Researcher: The target is a Thoeris anti-defense 2-like domain-containing protein: MNIQEATKLAVEKGLCITRTGDELYKFMRIKPTDTPDCCIVFPSPEYERIAGKKISPGKRWNPKAEDLLADDWIVIGLET

The starting nanobody is: QVQLQESGGGLVQAGGSLRLSCAASGSLSDDDIVGWYRQAPGKQREFVAISVYTRIMYAGSVKGRFTISRDNAKNTVYLQMNSLEPEDTAVYYCNVYRNFERYWGQGTQVTVSA

Modelled complex:
Amino acid sequence: MNIQEATKLAVEKGLCITRTGDELYKFMRIKPTDTPDCCIVFPSPEYERIAGKKISPGKRWNPKAEDLLADDWIVIGLET
Amino acid sequence: QVQLQESGGGLVQAGGSLRLSCAASGSLSDDDIVGWYRQAPGKQREFVAISVYTRIMYAGSVKGRFTISRDNAKNTVYLQMNSLEPEDTAVYYCNVYRNFERYWGQGTQVTVSA
Repeated sequence: MNIQEATKLAVEKGLCITRTGDELYKFMRIKPTDTPDCCIVFPSPEYERIAGKKISPGKRWNPKAEDLLADDWIVIGLET
Repeated sequence: QVQLQESGGGLVQAGGSLRLSCAASGSLSDDDIVGWYRQAPGKQREFVAISVYTRIMYAGSVKGRFTISRDNAKNTVYLQMNSLEPEDTAVYYCNVYRNFERYWGQGTQVTVSA
């Protein structure tokens, strides 16, 4: 789905979004918020396992145009 | 603020080898995720290799032929490309992910002739 569709559903369900077509996104989960923190980037469980430590979330995710235009967005934690 | 500059691209015959370098401004650390992506004309940018701490992953099409490495003391990421094929022709981009921010280089052209 596109970022708009994924964000709508994630906000409705209190979930995160990620991309499936880019290997980097296996390590990041993005929580959309309407707070001053904007979209918050969390480490995935796999990222923390590889790191062997807790990784603090990042506030105010900075998407690139390629992220905004991507059509491979999913909502993490939805059953199909 | 990480600036990246790729080098080492060029024209090579099929079966040849090239070593790409990516110089980073500032210090690289083990906490940085580093990688290589490529984009052929008329195609979307695709994953080639990524290094996450001790974990290294490759795209299936390059596994066994390409090797990513890094030298933090020199602030440099490498891609050793062996057994090159015409299908490897692309602009190759270095990528660094630090503090949840993604940085790209400007790319280096690799052309593999039959």

How does it sit?

Modeller: Structures and binding effects here all come from a model, with nothing measured. Numbering is sequential along each chain, not an antibody scheme. The binder's CDR1 and CDR2 cover target helix residues L24, F27, Y47 and I50, while CDR3 reaches strand residues M28, V41 and P43. Salt bridges involve target D22, E46, K53, K64 and E66. Each trial modifies the best design so far, the reference.

Researcher: What does Y97L do? That CDR3 tyrosine touches target L24 and M28.

Modeller: Computed binding goes up, and this becomes the reference. Leucine keeps both contacts, and binder F100 gains target M28 and F42 while losing G58. Binder E101 loses its bridge to target K64. The smaller side chain may let the loop settle against the strands.

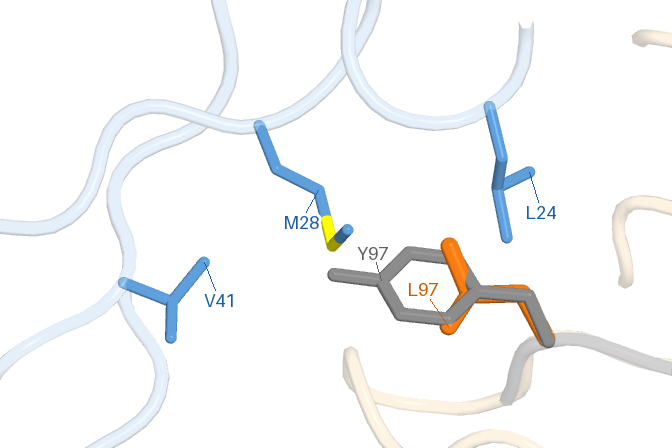
Y97L, old side chain gray and new orange, with target L24, M28 and V41 in blue. Each close-up shows one of several predicted models, with close polar atoms joined by dashes; a bond that most other predictions lack is treated as absent in the text.

Researcher: And I50V+R55Q in CDR2? Binder I50 meets target E23 and L24, while R55 pairs with target E46 and touches target I50.

Modeller: It underperforms in silico. Valine has no stable contact, and glutamine keeps only target I50. Either lost packing or lost charge could be responsible.

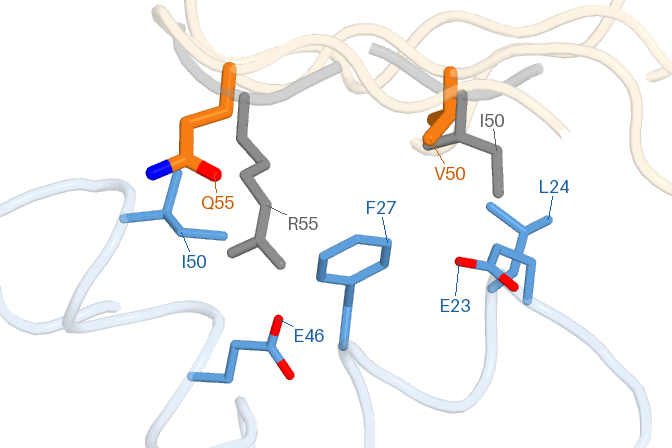
I50V+R55Q with target E23, L24, E46 and I50.

Researcher: In CDR1, D31 bridges to target K53 and I33 touches target L24, F27 and Y47. What about D31N+I33L?

Modeller: The pair is predicted to weaken binding. Neutral asparagine loses the bridge and only grazes target Y47, while leucine lets go of target L24. Their effects cannot be separated.

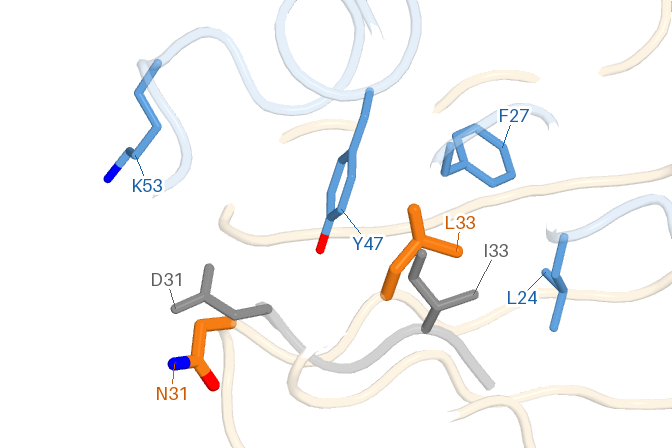
D31N+I33L with target L24, F27, Y47 and K53.

Researcher: Y53V? This CDR2 tyrosine lies against target Y47, I50 and A51.

Modeller: Computed binding goes down. Valine keeps target I50 and A51 but seems too short to reach Y47.

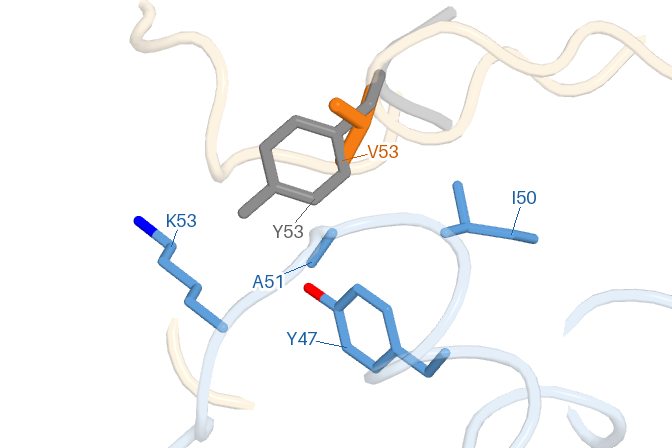
Y53V beside target Y47, I50 and A51.

Researcher: Its neighbour V52 nestles among target F27, Y47 and I50. How does V52S fare?

Modeller: It underperforms by a wide margin in silico, and the binder cannot be placed reliably. A small polar hydroxyl probably suits this hydrophobic patch poorly.

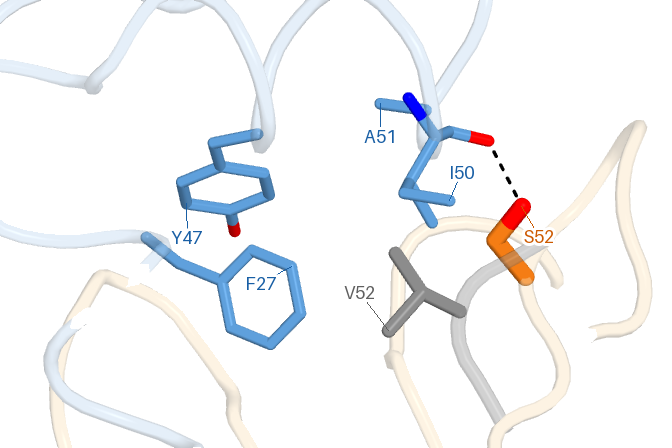
V52S among target F27, Y47 and I50.

Researcher: In CDR3, R102 bridges to target D22 and touches L24. What happens with R102I?

Modeller: Computed binding is about level, so the reference stays. Isoleucine contacts target L24 and M28, suggesting that nonpolar packing can offset the lost bridge.

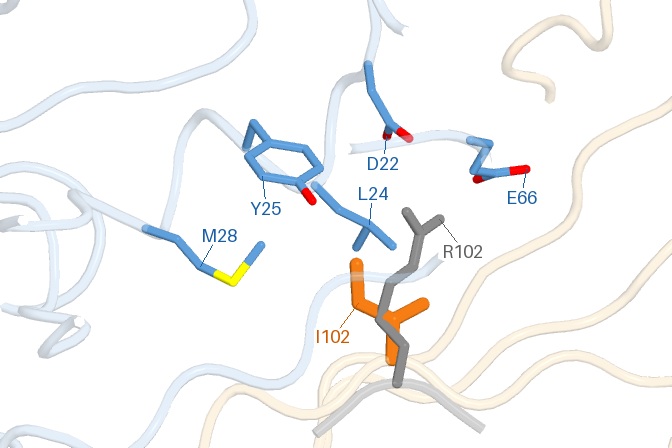
R102I near target D22, L24 and M28.

Researcher: And L97I, where leucine touches target L24 and M28?

Modeller: Computed binding goes down sharply. Isoleucine keeps only L24, and binder I33 loses target L24 and F27. The two side chains are the same size, so branching next to the backbone may be what disturbs the fit.

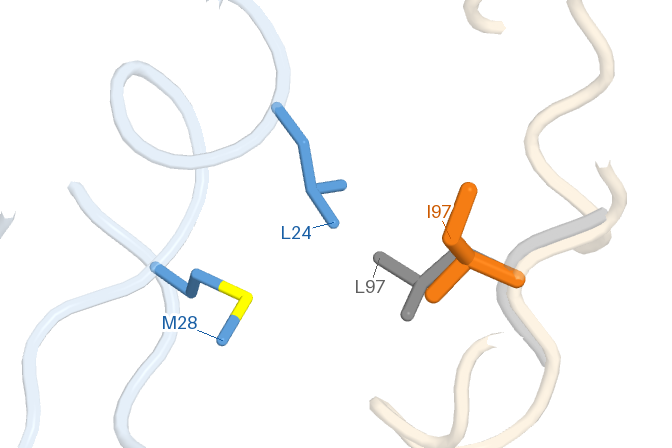
L97I with target L24 and M28.

Researcher: What if R102P replaces the arginine that meets target D22 and L24?

Modeller: That is predicted to weaken binding. Proline only brushes L24, and binder framework residue Y37 loses its hydrogen bond to target D22. Unlike isoleucine, proline offers little replacement packing, and it may constrain the loop.

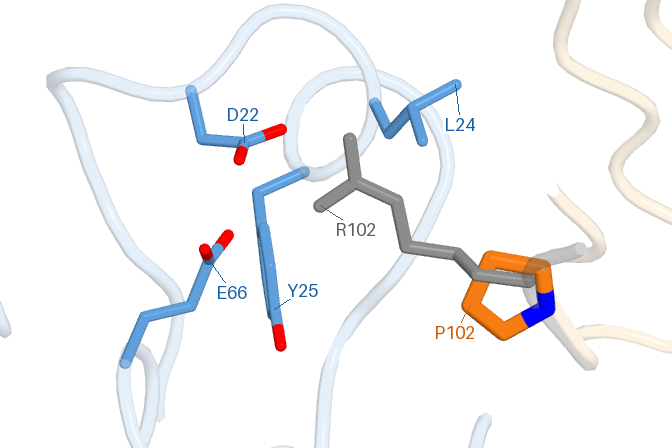
R102P near target D22, L24 and Y25.

Researcher: How about V52F, at the valine against target F27, Y47 and I50?

Modeller: It underperforms in silico. Phenylalanine has the same partners, so its own contacts don't explain why. Its bulk may shift the binder, since packing against target D22 and L24 loosens elsewhere.

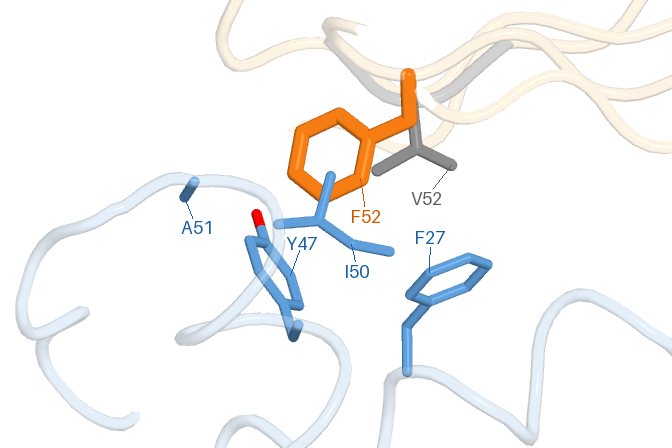
V52F among target F27, Y47 and I50.

Researcher: N95Q+F100S in CDR3? N95 grazes target L24, and F100 touches target M28, V41, F42, P43, Y47, I55 and P57.

Modeller: Computed binding goes down steeply, leaving no trustworthy arrangement of the complex. Losing that widely engaged ring is the likelier cause, though neither swap is tried alone.

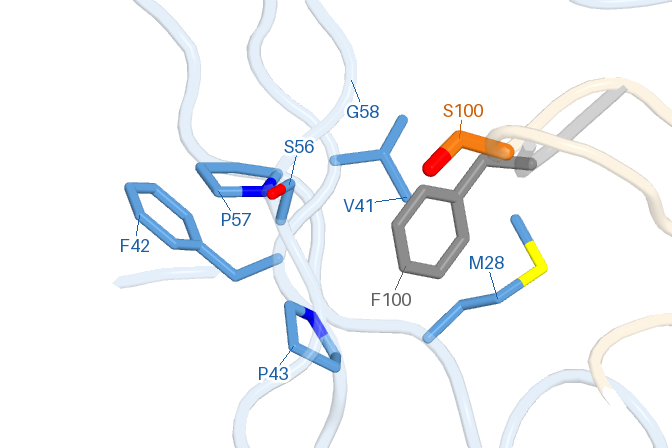
F100S with target M28, V41, F42 and P43.

Researcher: What of M57K+R102Y? M57 in CDR2 touches target E23 and F27, and R102 meets target D22 and L24.

Modeller: Together they underperform in silico. Lysine bridges to target E23 but sits near the like-charged K26. Tyrosine hydrogen-bonds to target D67 and, through backbone, to K64, while binder Y37 loses target D22. Repulsion and the lost D22 contacts may outweigh the new bonds.

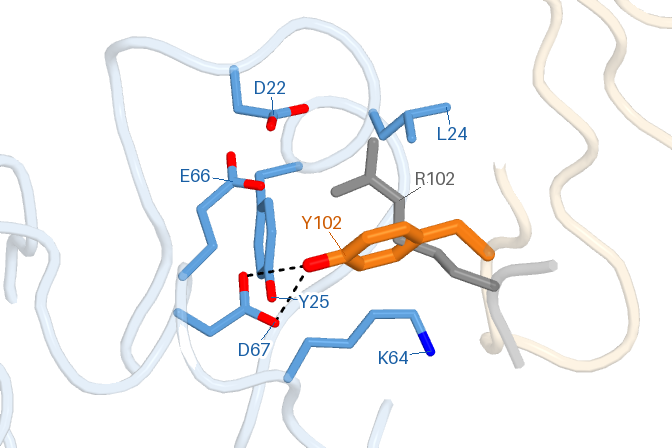
R102Y with target D22, L24, K64 and D67.

Researcher: And L97K+R102Y? Both old residues touch target L24, with leucine also on M28 and arginine on D22.

Modeller: This is predicted to weaken binding greatly, and no dependable binding mode emerges. A charge at a hydrophobic contact is plausibly costly, but the tyrosine may contribute.

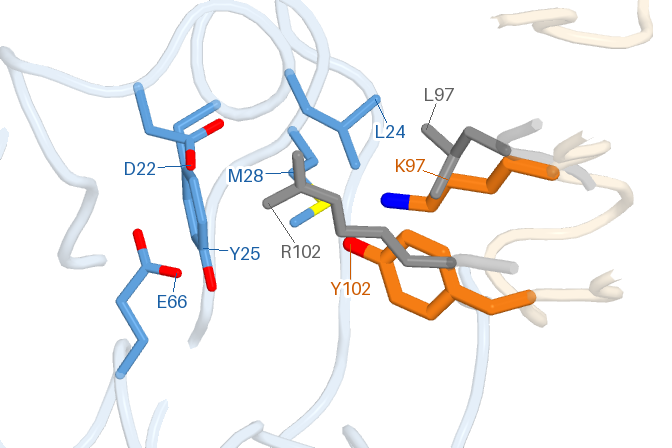
L97K+R102Y near target D22, L24 and M28.

Researcher: With those same starting contacts, what does L97Y+R102K do?

Modeller: Computed binding goes down. Lysine trades target D22 for bridges to E66 and D67, but approaches the positive target R19. Tyrosine keeps target L24 and M28, while binder F100 loses M28 and F42. That reverses gains seen with Y97L and may explain part of the drop.

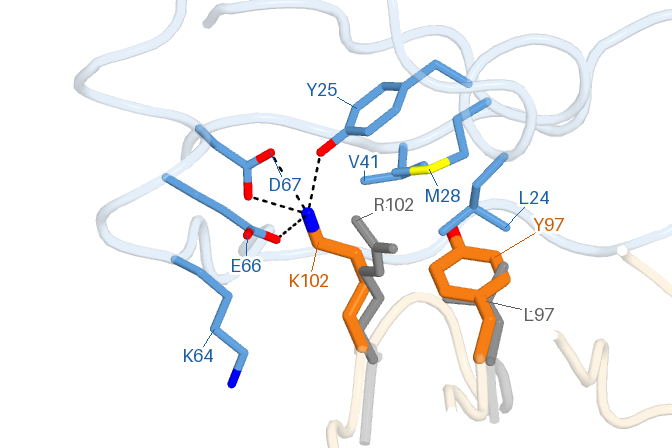
L97Y+R102K with target L24, M28, E66 and D67.

Researcher: Y53H+R102Y? Y53 covers target Y47, I50 and A51, and R102 meets target D22 and L24.

Modeller: It underperforms heavily in silico, with a placement too uncertain to read contacts from. The smaller, more polar histidine may cover the helix poorly, though its share is unknown.

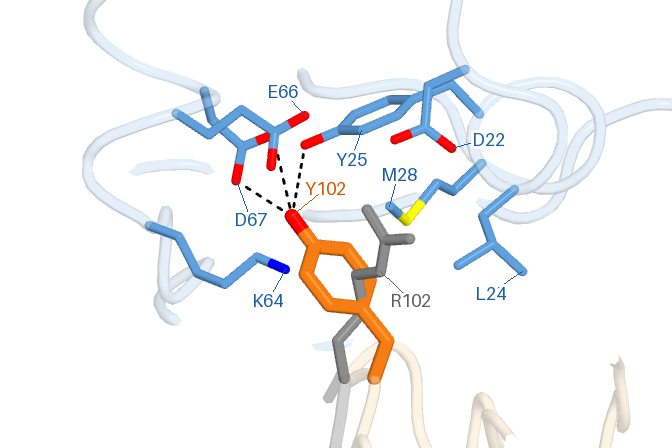
R102Y beside target D22, L24, K64 and D67.

Researcher: What about M57V+F100W? M57 touches target E23 and F27, and F100 lies across the target's strands, Y47, I55 and P57.

Modeller: It outperforms the reference in silico, and both swaps carry forward. Valine keeps only target E23. Tryptophan retains the strands and Y47, exchanges target I55 and P57 for G58, and hydrogen-bonds to the backbone of target S56. A broad ring with a hydrogen-bond donor may suit this site, but neither swap can be credited alone.

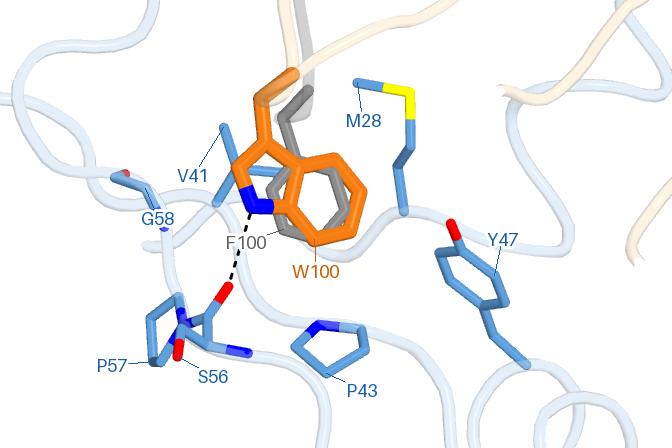
F100W with target M28, V41, P43, Y47 and S56.

Researcher: And Y53V+L97F? Y53 still touches target Y47, I50 and A51, while L97 now touches only target L24.

Modeller: The combination is predicted to weaken binding. Phenylalanine adds target M28, but valine misses target Y47 and binder V52 loses target I50. Since Y53V also underperforms alone in silico, phenylalanine's effect is unclear.

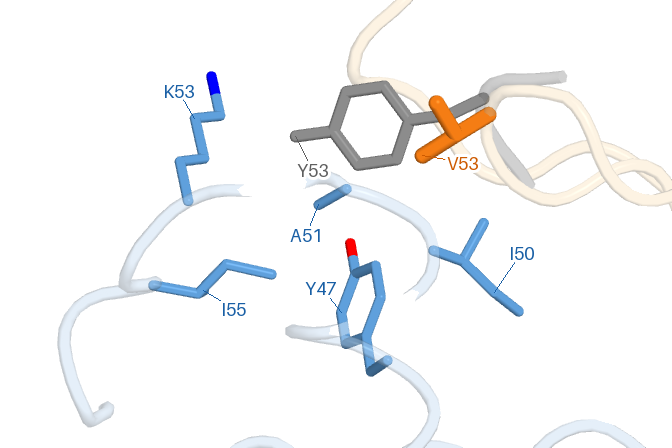
Y53V near target Y47, I50, A51 and I55.

Researcher: How does Y53L fare at that same tyrosine?

Modeller: Computed binding goes down. Leucine keeps target Y47, I50 and A51, yet binder V52 again loses target I50. The flat ring may position CDR2 better than an aliphatic side chain does.

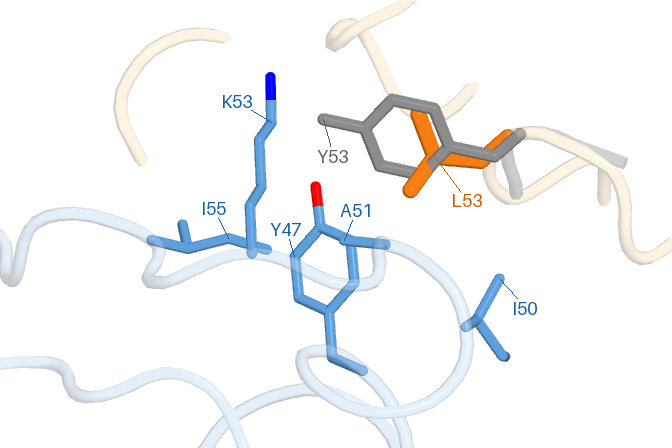
Y53L beside target Y47, I50 and A51.

Researcher: Which design is best overall?

Modeller: M57V+Y97L+F100W, which far outperforms the start in silico, with a moderately confident predicted interface: QVQLQESGGGLVQAGGSLRLSCAASGSLSDDDIVGWYRQAPGKQREFVAISVYTRIVYAGSVKGRFTISRDNAKNTVYLQMNSLEPEDTAVYYCNVLRNWERYWGQGTQVTVSA

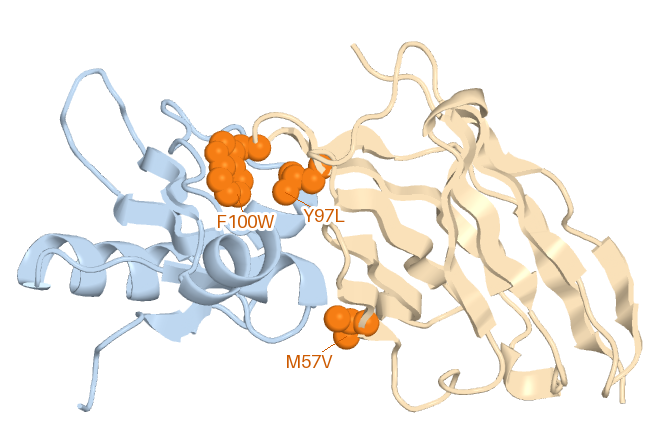
The final complex, target pale blue and binder pale orange, with M57V, Y97L and F100W as orange spheres.

Researcher: So what does this target want from a binder?

Modeller: The predictions favor closely fitted hydrophobic side chains. In CDR3, that means a large aromatic at 100 against the target's strands and leucine at 97 against target L24. In CDR2, it means a compact valine at 52 and tyrosine at 53, over the helix bearing target Y47 and I50.

The favored design also keeps binder I33 and I50 against target L24, binder Y37 bonded to target D22, and bridges from binder D31 and R55 to target K53 and E46, though no trial isolates these. Position 102 accepts arginine or isoleucine.

The predictions disfavor serine or phenylalanine at 52, valine or leucine at 53, isoleucine at 97 and proline at 102. Combined swaps also argue, less directly, against lysine at 97, serine at 100 and tyrosine at 102.